Designing a nanobody against a bacterial NADH:ubiquinone oxidoreductase intermediate-associated protein 30 domain-containing protein

Target sequence: MCQRMFFVAASLCLVFTCSASPARAEGEENETVPLFEFEDSTESNWSVVNDGVMGGRSKGYREVAGGIMRFDGTLVTRGGGFTSVWTPRRVDLSSFDGLEMRVRGNGRDFEVEVNDGLRYGWRNVSRRIPFETTEEWRTVRVPFSDVRSTVFGEPVNVAQIDLASVERFGFYILDGIDGPFWLEIDSVRAYRGR

Starting nanobody, numbered sequentially along the chain: DVQLVESGGGLVQPGGSLRLSCAYSGSTHRFYVVDWYRQAPGKERELVAGIESKSEDEADSTNYADSVKGRFTISRDSAKNTVYLQMNSLKPEDTAVYYCNAGRMENGRWFNYWGQGTQVTVSS

All structures and outcomes here are model predictions, untested by experiment.

1. Problem: Would ordering the substitution of arginine 30 to proline, in CDR1, give me a better binder than the starting design? Solution: No, a binder predicted to be equivalent. Arg30 packs against the target's Val53 and Met54 and hydrogen-bonds to the Val53 backbone. Proline has no hydrogen-bond donor and only grazes target Met54 and Gly55, so that bond appears dispensable. The starting design remains the incumbent, the best so far.

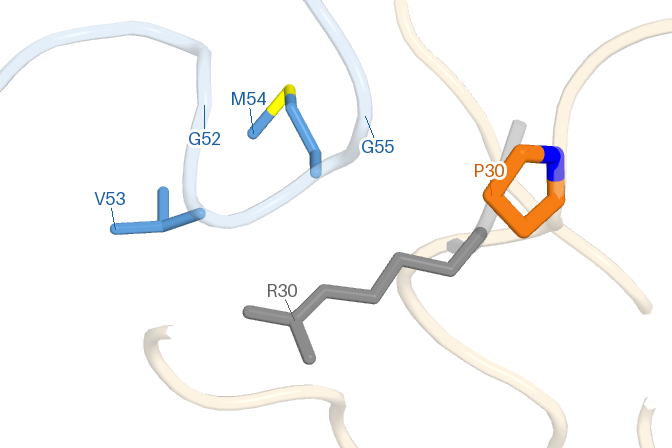
Arginine 30 to proline beside target Val53, Met54 and Gly55, with the old side chain gray, the new one orange and the target's residues blue. Throughout, dashed lines are the polar contacts of just the one model drawn; the text counts only contacts that most of the models share.

2. Problem: Could you help me understand how arginine 30 to isoleucine affects recognition of the target? Solution: Predicted recognition looks essentially the same. Isoleucine's branched hydrocarbon suits the target's nonpolar Met54 and packs against it, but the Val53 contacts go. A positive charge seems unnecessary here. The incumbent stays.

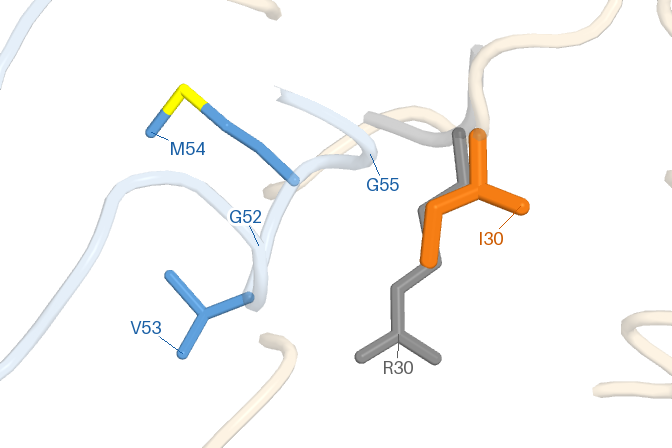
Arginine 30 to isoleucine, with target Val53, Met54 and Gly55.

3. Problem: Does arginine 30 to glutamine impair binding? Solution: No; modelled binding is left intact. Glutamine could donate a hydrogen bond as arginine does, yet it merely brushes the target's Met54. With such different side chains performing alike, position 30 probably contributes little. The incumbent is unchanged.

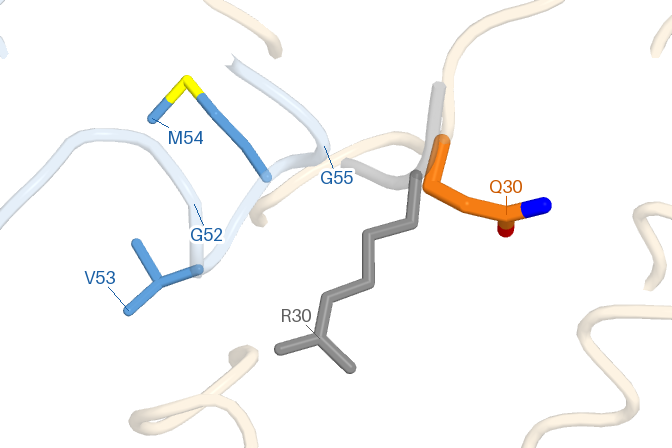
Arginine 30 to glutamine, with target Val53, Met54 and Gly55.

4. Problem: Is histidine 29 to tyrosine in CDR1, together with methionine 105 to serine in CDR3, likely to be harmful? Solution: Yes, predicted binding weakens. Tyr29 keeps histidine's contact with target Gly79 and adds packing and a hydrogen bond with Arg78. Ser105, like methionine, touches target Met54, Gly80 and Phe82 and bonds to the Gly80 backbone. Small, polar serine may fill this largely nonpolar site poorly, but the trial cannot separate the substitutions. Neither is kept.

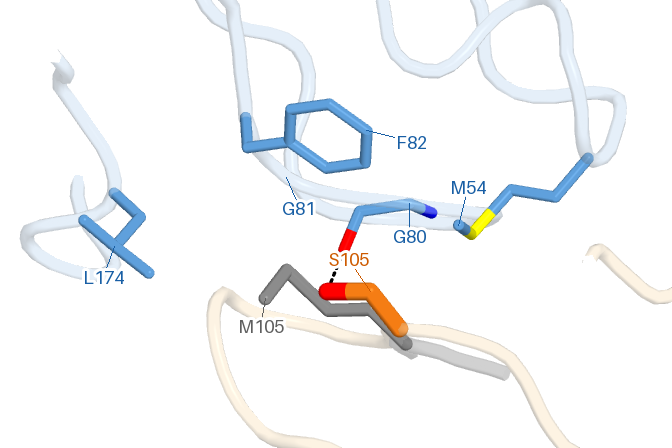
Methionine 105 to serine, with target Met54, Gly80, Phe82 and Leu174.

5. Problem: What happens to binding when glycine 108, in CDR3, changes to leucine? Solution: It is predicted to go down. Gly108 makes a backbone-to-backbone hydrogen bond with target Gly80. Leucine gives this up to pack on target Gly81 and Gly176. The binder's Trp110 gains target Met54, but its Met105 loses Phe82, and its Glu106 and Asn107 lose backbone bonds to Gly79 and Thr77. A bulky side chain probably disturbs the close fit between the loops. Glycine stays.

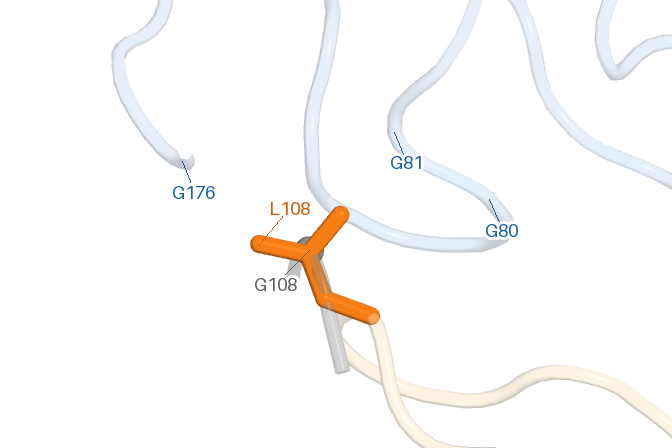
Glycine 108 to leucine, with target Gly80, Gly81 and Gly176.

6. Problem: Does the variant with asparagine 112 to arginine, in CDR3, outperform the incumbent? Solution: Yes, it is predicted to bind better. Asn112 has no lasting contact with the target, whereas arginine hydrogen-bonds to the backbone of target Phe152. The binder's Glu52 also comes to rest against Phe152. Arginine's length probably lets it span a gap that asparagine cannot, and its charge suits the nearby target Glu154. This variant becomes the incumbent.

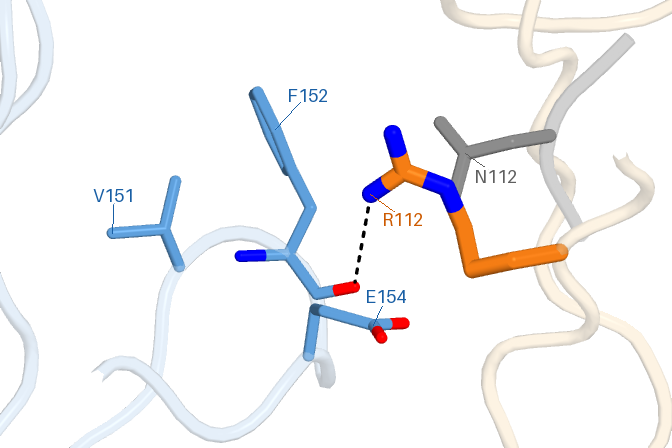
Asparagine 112 to arginine, with target Val151, Phe152 and Glu154.

7. Problem: Would ordering glutamate 52 to aspartate, in CDR2, give me a better binder than I have now? Solution: No, an equivalent one by prediction. The shorter acid keeps the salt bridge with target Arg123 but loses Phe152, while the binder's Val33 gains packing on Arg123. The charge seems to matter more than the reach. The incumbent keeps Glu52.

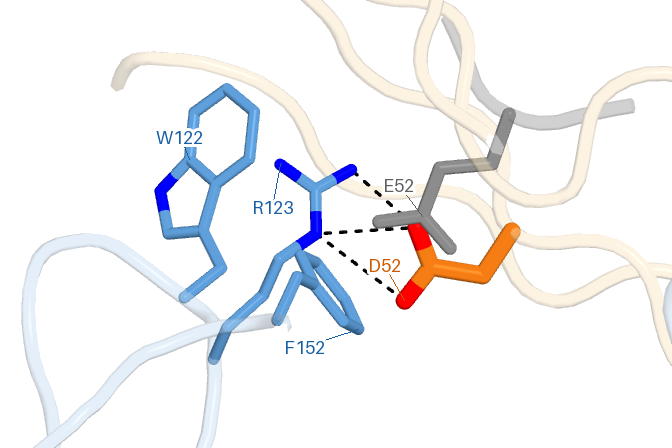
Glutamate 52 to aspartate, with target Trp122, Arg123 and Phe152.

8. Problem: I wonder how tyrosine 32 to phenylalanine and aspartate 35 to asparagine, both in CDR1, affect recognition. Solution: Predicted recognition suffers. Phe32 retains tyrosine's packing on target Met54 and Phe152 and adds Val53. Neutral Asn35 loses aspartate's salt bridge with target Arg123 and only skims Trp122, and the binder's Glu52 slips off Phe152. The missing charge is the likelier cause, though this pair alone cannot establish it. Both substitutions are dropped.

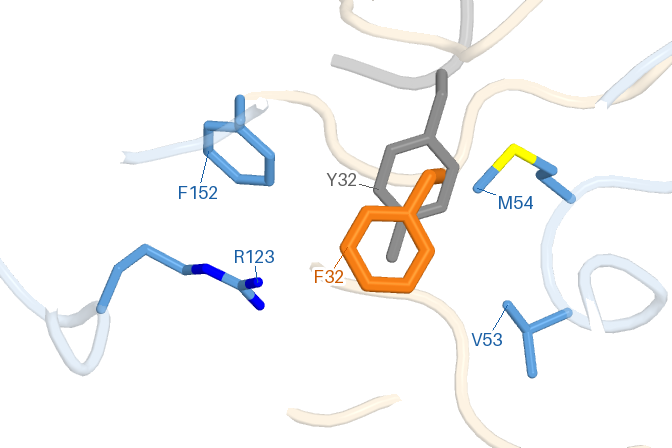
Tyrosine 32 to phenylalanine, with target Val53, Met54, Arg123 and Phe152.

9. Problem: Does serine 55 to glycine, in CDR2, impair binding? Solution: No; computed binding holds steady. Either residue makes only glancing contact with target Val53, so removing the hydroxyl and loosening the backbone seem to matter little at this edge of the interface. The incumbent stands.

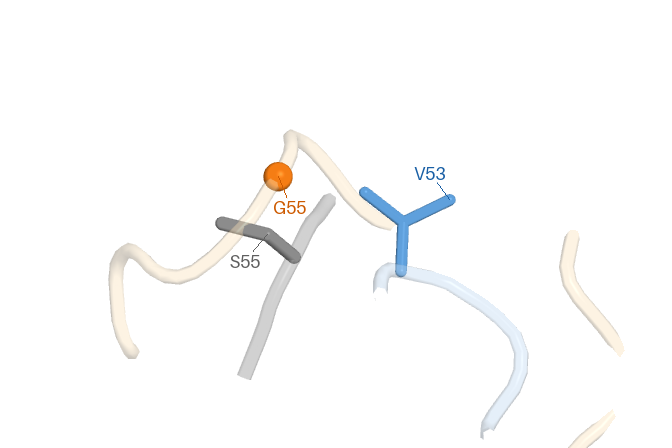
Serine 55 to glycine near target Val53, with the old binder laid onto the new pose.

10. Problem: Is aspartate 35 to serine likely to be harmful? Solution: Yes, the predicted harm is large. Serine still hydrogen-bonds to target Arg123, but the salt bridge is gone, and the binder's Glu52 again loses Phe152. This substitution comes alone, so the loss traces to position 35. Together with the asparagine result, it suggests that Arg123 needs a negative partner here and that a neutral polar group is not enough. Asp35 stays.

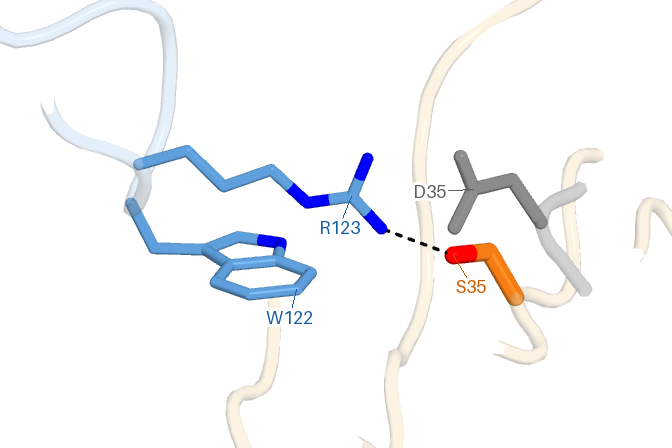
Aspartate 35 to serine, with target Trp122 and Arg123.

11. Problem: What happens to binding with tyrosine 32 to valine plus serine 55 to aspartate? Solution: It is expected to stay put. Valine, though much smaller than tyrosine, still packs on target Met54 and Phe152, and Asp55, like serine, scarcely reaches Val53. Unless the effects cancel, position 32 does not need an aromatic ring and position 55 tolerates a charge. Neither is carried forward.

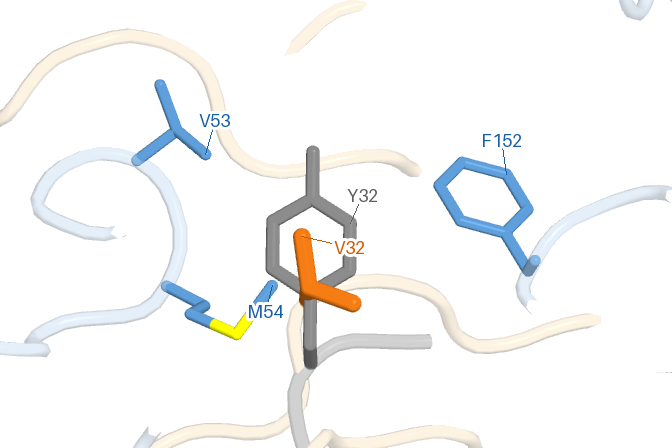
Tyrosine 32 to valine, with target Val53, Met54 and Phe152.

12. Problem: Does the tyrosine 32 to arginine variant outperform the incumbent? Solution: Yes, it outperforms in the predictions. Arg32 keeps the packing on target Met54 and Phe152 and adds Val53, with no salt bridge; its long hydrocarbon stem may suit this nonpolar patch. The binder's Glu52 gains packing on target Arg123. However, the binder's Met105 and Asn107 lose hydrogen bonds to Gly80 and Thr77, and its Glu106 leaves Arg78, so the contacts do not fully explain the gain. Arg32 joins Arg112 in the new incumbent.

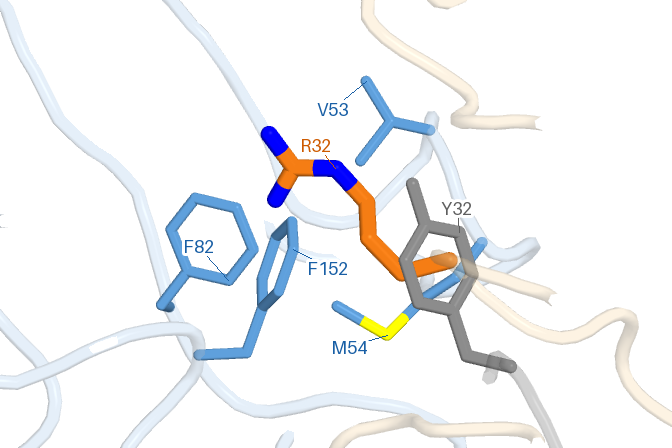
Tyrosine 32 to arginine, with target Val53, Met54, Phe82 and Phe152.

13. Problem: Would ordering glycine 50 to tryptophan, in CDR2, give me a better binder? Solution: No, one predicted to be far worse. Gly50 lightly touches target Trp122 and Arg123. Tryptophan packs on Trp122, but the binder's Glu52 loses its salt bridge and packing with Arg123, and its Arg112 ends up near that same positive residue. The binder's His29 also loses target Gly55. The large ring probably crowds Arg123 away from a favorable arrangement of charges. The incumbent keeps Gly50.

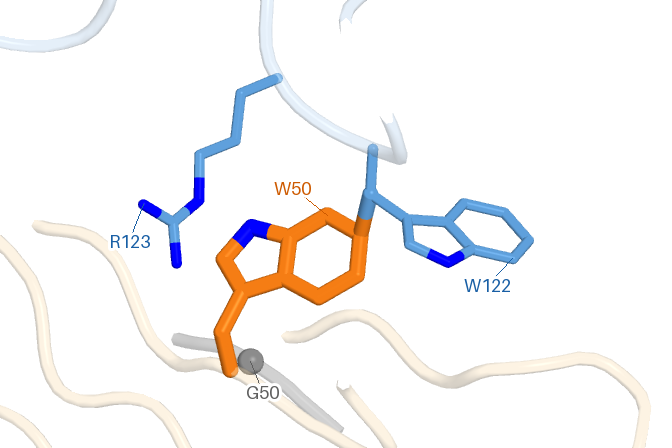
Glycine 50 to tryptophan, with target Trp122 and Arg123.

14. Problem: Could you help me understand the effect on recognition of glutamate 106 to arginine with asparagine 107 to arginine, both in CDR3? Solution: Recognition is predicted to suffer. Arg106 loses glutamate's hydrogen bond to the target's Gly79 backbone and puts a positive charge near target Arg78. Arg107 preserves the backbone bonds to target Thr77 and Gly80 and adds packing on Thr77. Repulsion at position 106 is a plausible cause, although neither substitution is tried alone. Both are discarded.

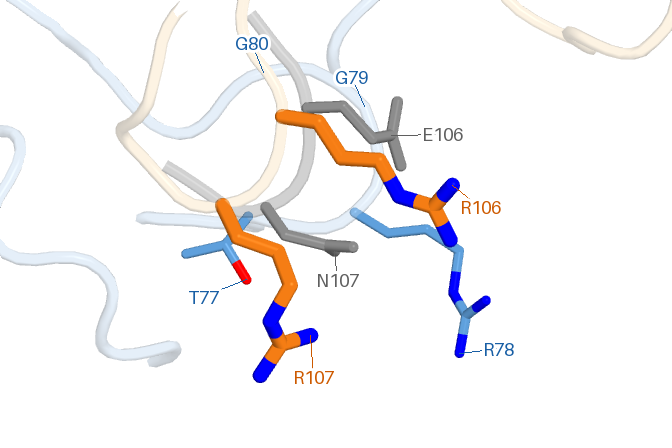
Glutamate 106 to arginine and asparagine 107 to arginine, with target Thr77, Arg78, Gly79 and Gly80.

15. Problem: Does asparagine 107 to tyrosine impair binding? Solution: No; predicted binding is about the same. The backbone bonds to target Thr77 and Gly80 persist, and tyrosine adds packing on Thr77 and Arg78 plus a hydrogen bond to Arg78. Meanwhile the binder's His29 loses target Gly55 and its Arg112 loses packing on Glu154. These changes may offset each other, or position 107 may work mainly through its backbone. Asn107 is retained.

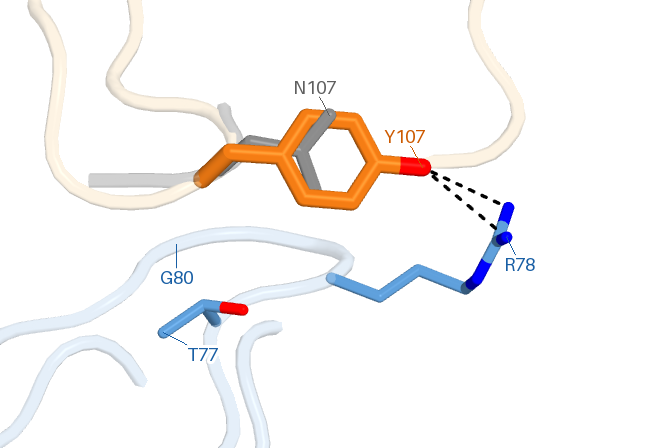
Asparagine 107 to tyrosine, with target Thr77, Arg78 and Gly80.

16. Problem: Is arginine 30 to lysine, together with glycine 103 to proline in CDR3, likely to be harmful? Solution: No, it is predicted to be beneficial. Lys30 keeps the packing on target Met54 and adds Gly55. Gly103 has no persistent contact, whereas proline rests against target Phe152 and may stiffen the loop. The binder's Arg112 gains a salt bridge with target Glu154, and its Met105 regains the backbone bond to Gly80, although its His29 loses Gly55 and Gly79 and its Glu52 loses Phe152. Earlier tolerance at position 30 hints at proline as the cause, but neither substitution is isolated. Both are kept.

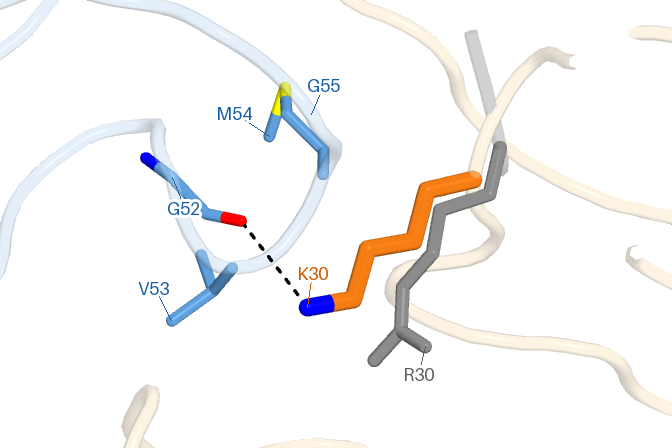
Arginine 30 to lysine, with target Val53, Met54 and Gly55.

The best design overall carries Lys30, Arg32, Pro103 and Arg112. It is predicted to bind far better than the starting nanobody, and its interface is modelled with confidence.

Final sequence: DVQLVESGGGLVQPGGSLRLSCAYSGSTHKFRVVDWYRQAPGKERELVAGIESKSEDEADSTNYADSVKGRFTISRDSAKNTVYLQMNSLKPEDTAVYYCNAPRMENGRWFRYWGQGTQVTVSS

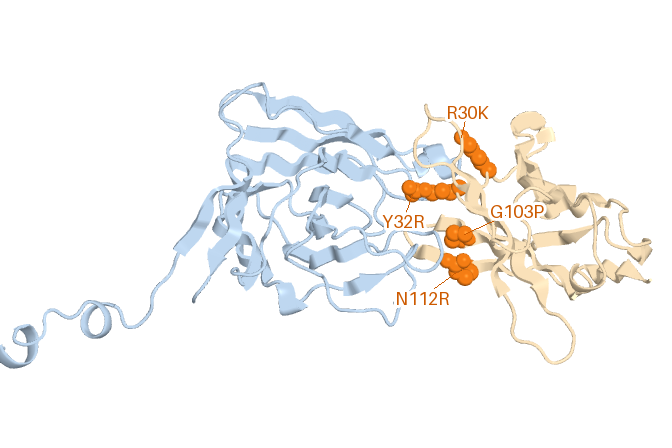
The whole final complex, with the target pale blue, the binder pale orange and the side chains that differ from the start as orange spheres.

For this target, the predictions favor acidic partners for its Arg123: aspartate at binder position 35, and glutamate or aspartate at 52. Glycine at binder position 50 appears to leave room for that arrangement, while the binder's framework residues Leu47 and Asn63 rest on the neighboring target Trp122.

Around the target's Val53, Met54 and Phe152, the predictions favor side chains that can pack on nonpolar surfaces. Arginine does best of those tried at binder position 32, and the binder's Val33, Pro103 and Trp110 also lie against Phe152. At the edge of this patch, arginine at binder position 112 is favored and can pair with target Glu154.

The target's loop from Thr77 to Phe82 is held largely by hydrogen bonds to its backbone from binder positions 105 to 108. Here the predictions favor glycine at 108 and, less certainly, methionine at 105 and glutamate at 106. Binder positions 30, 55 and 107 appear tolerant. The changes to avoid are neutralizing Asp35, adding bulk at 50 or 108 and, probably, placing a positive charge at 106 beside the target's Arg78.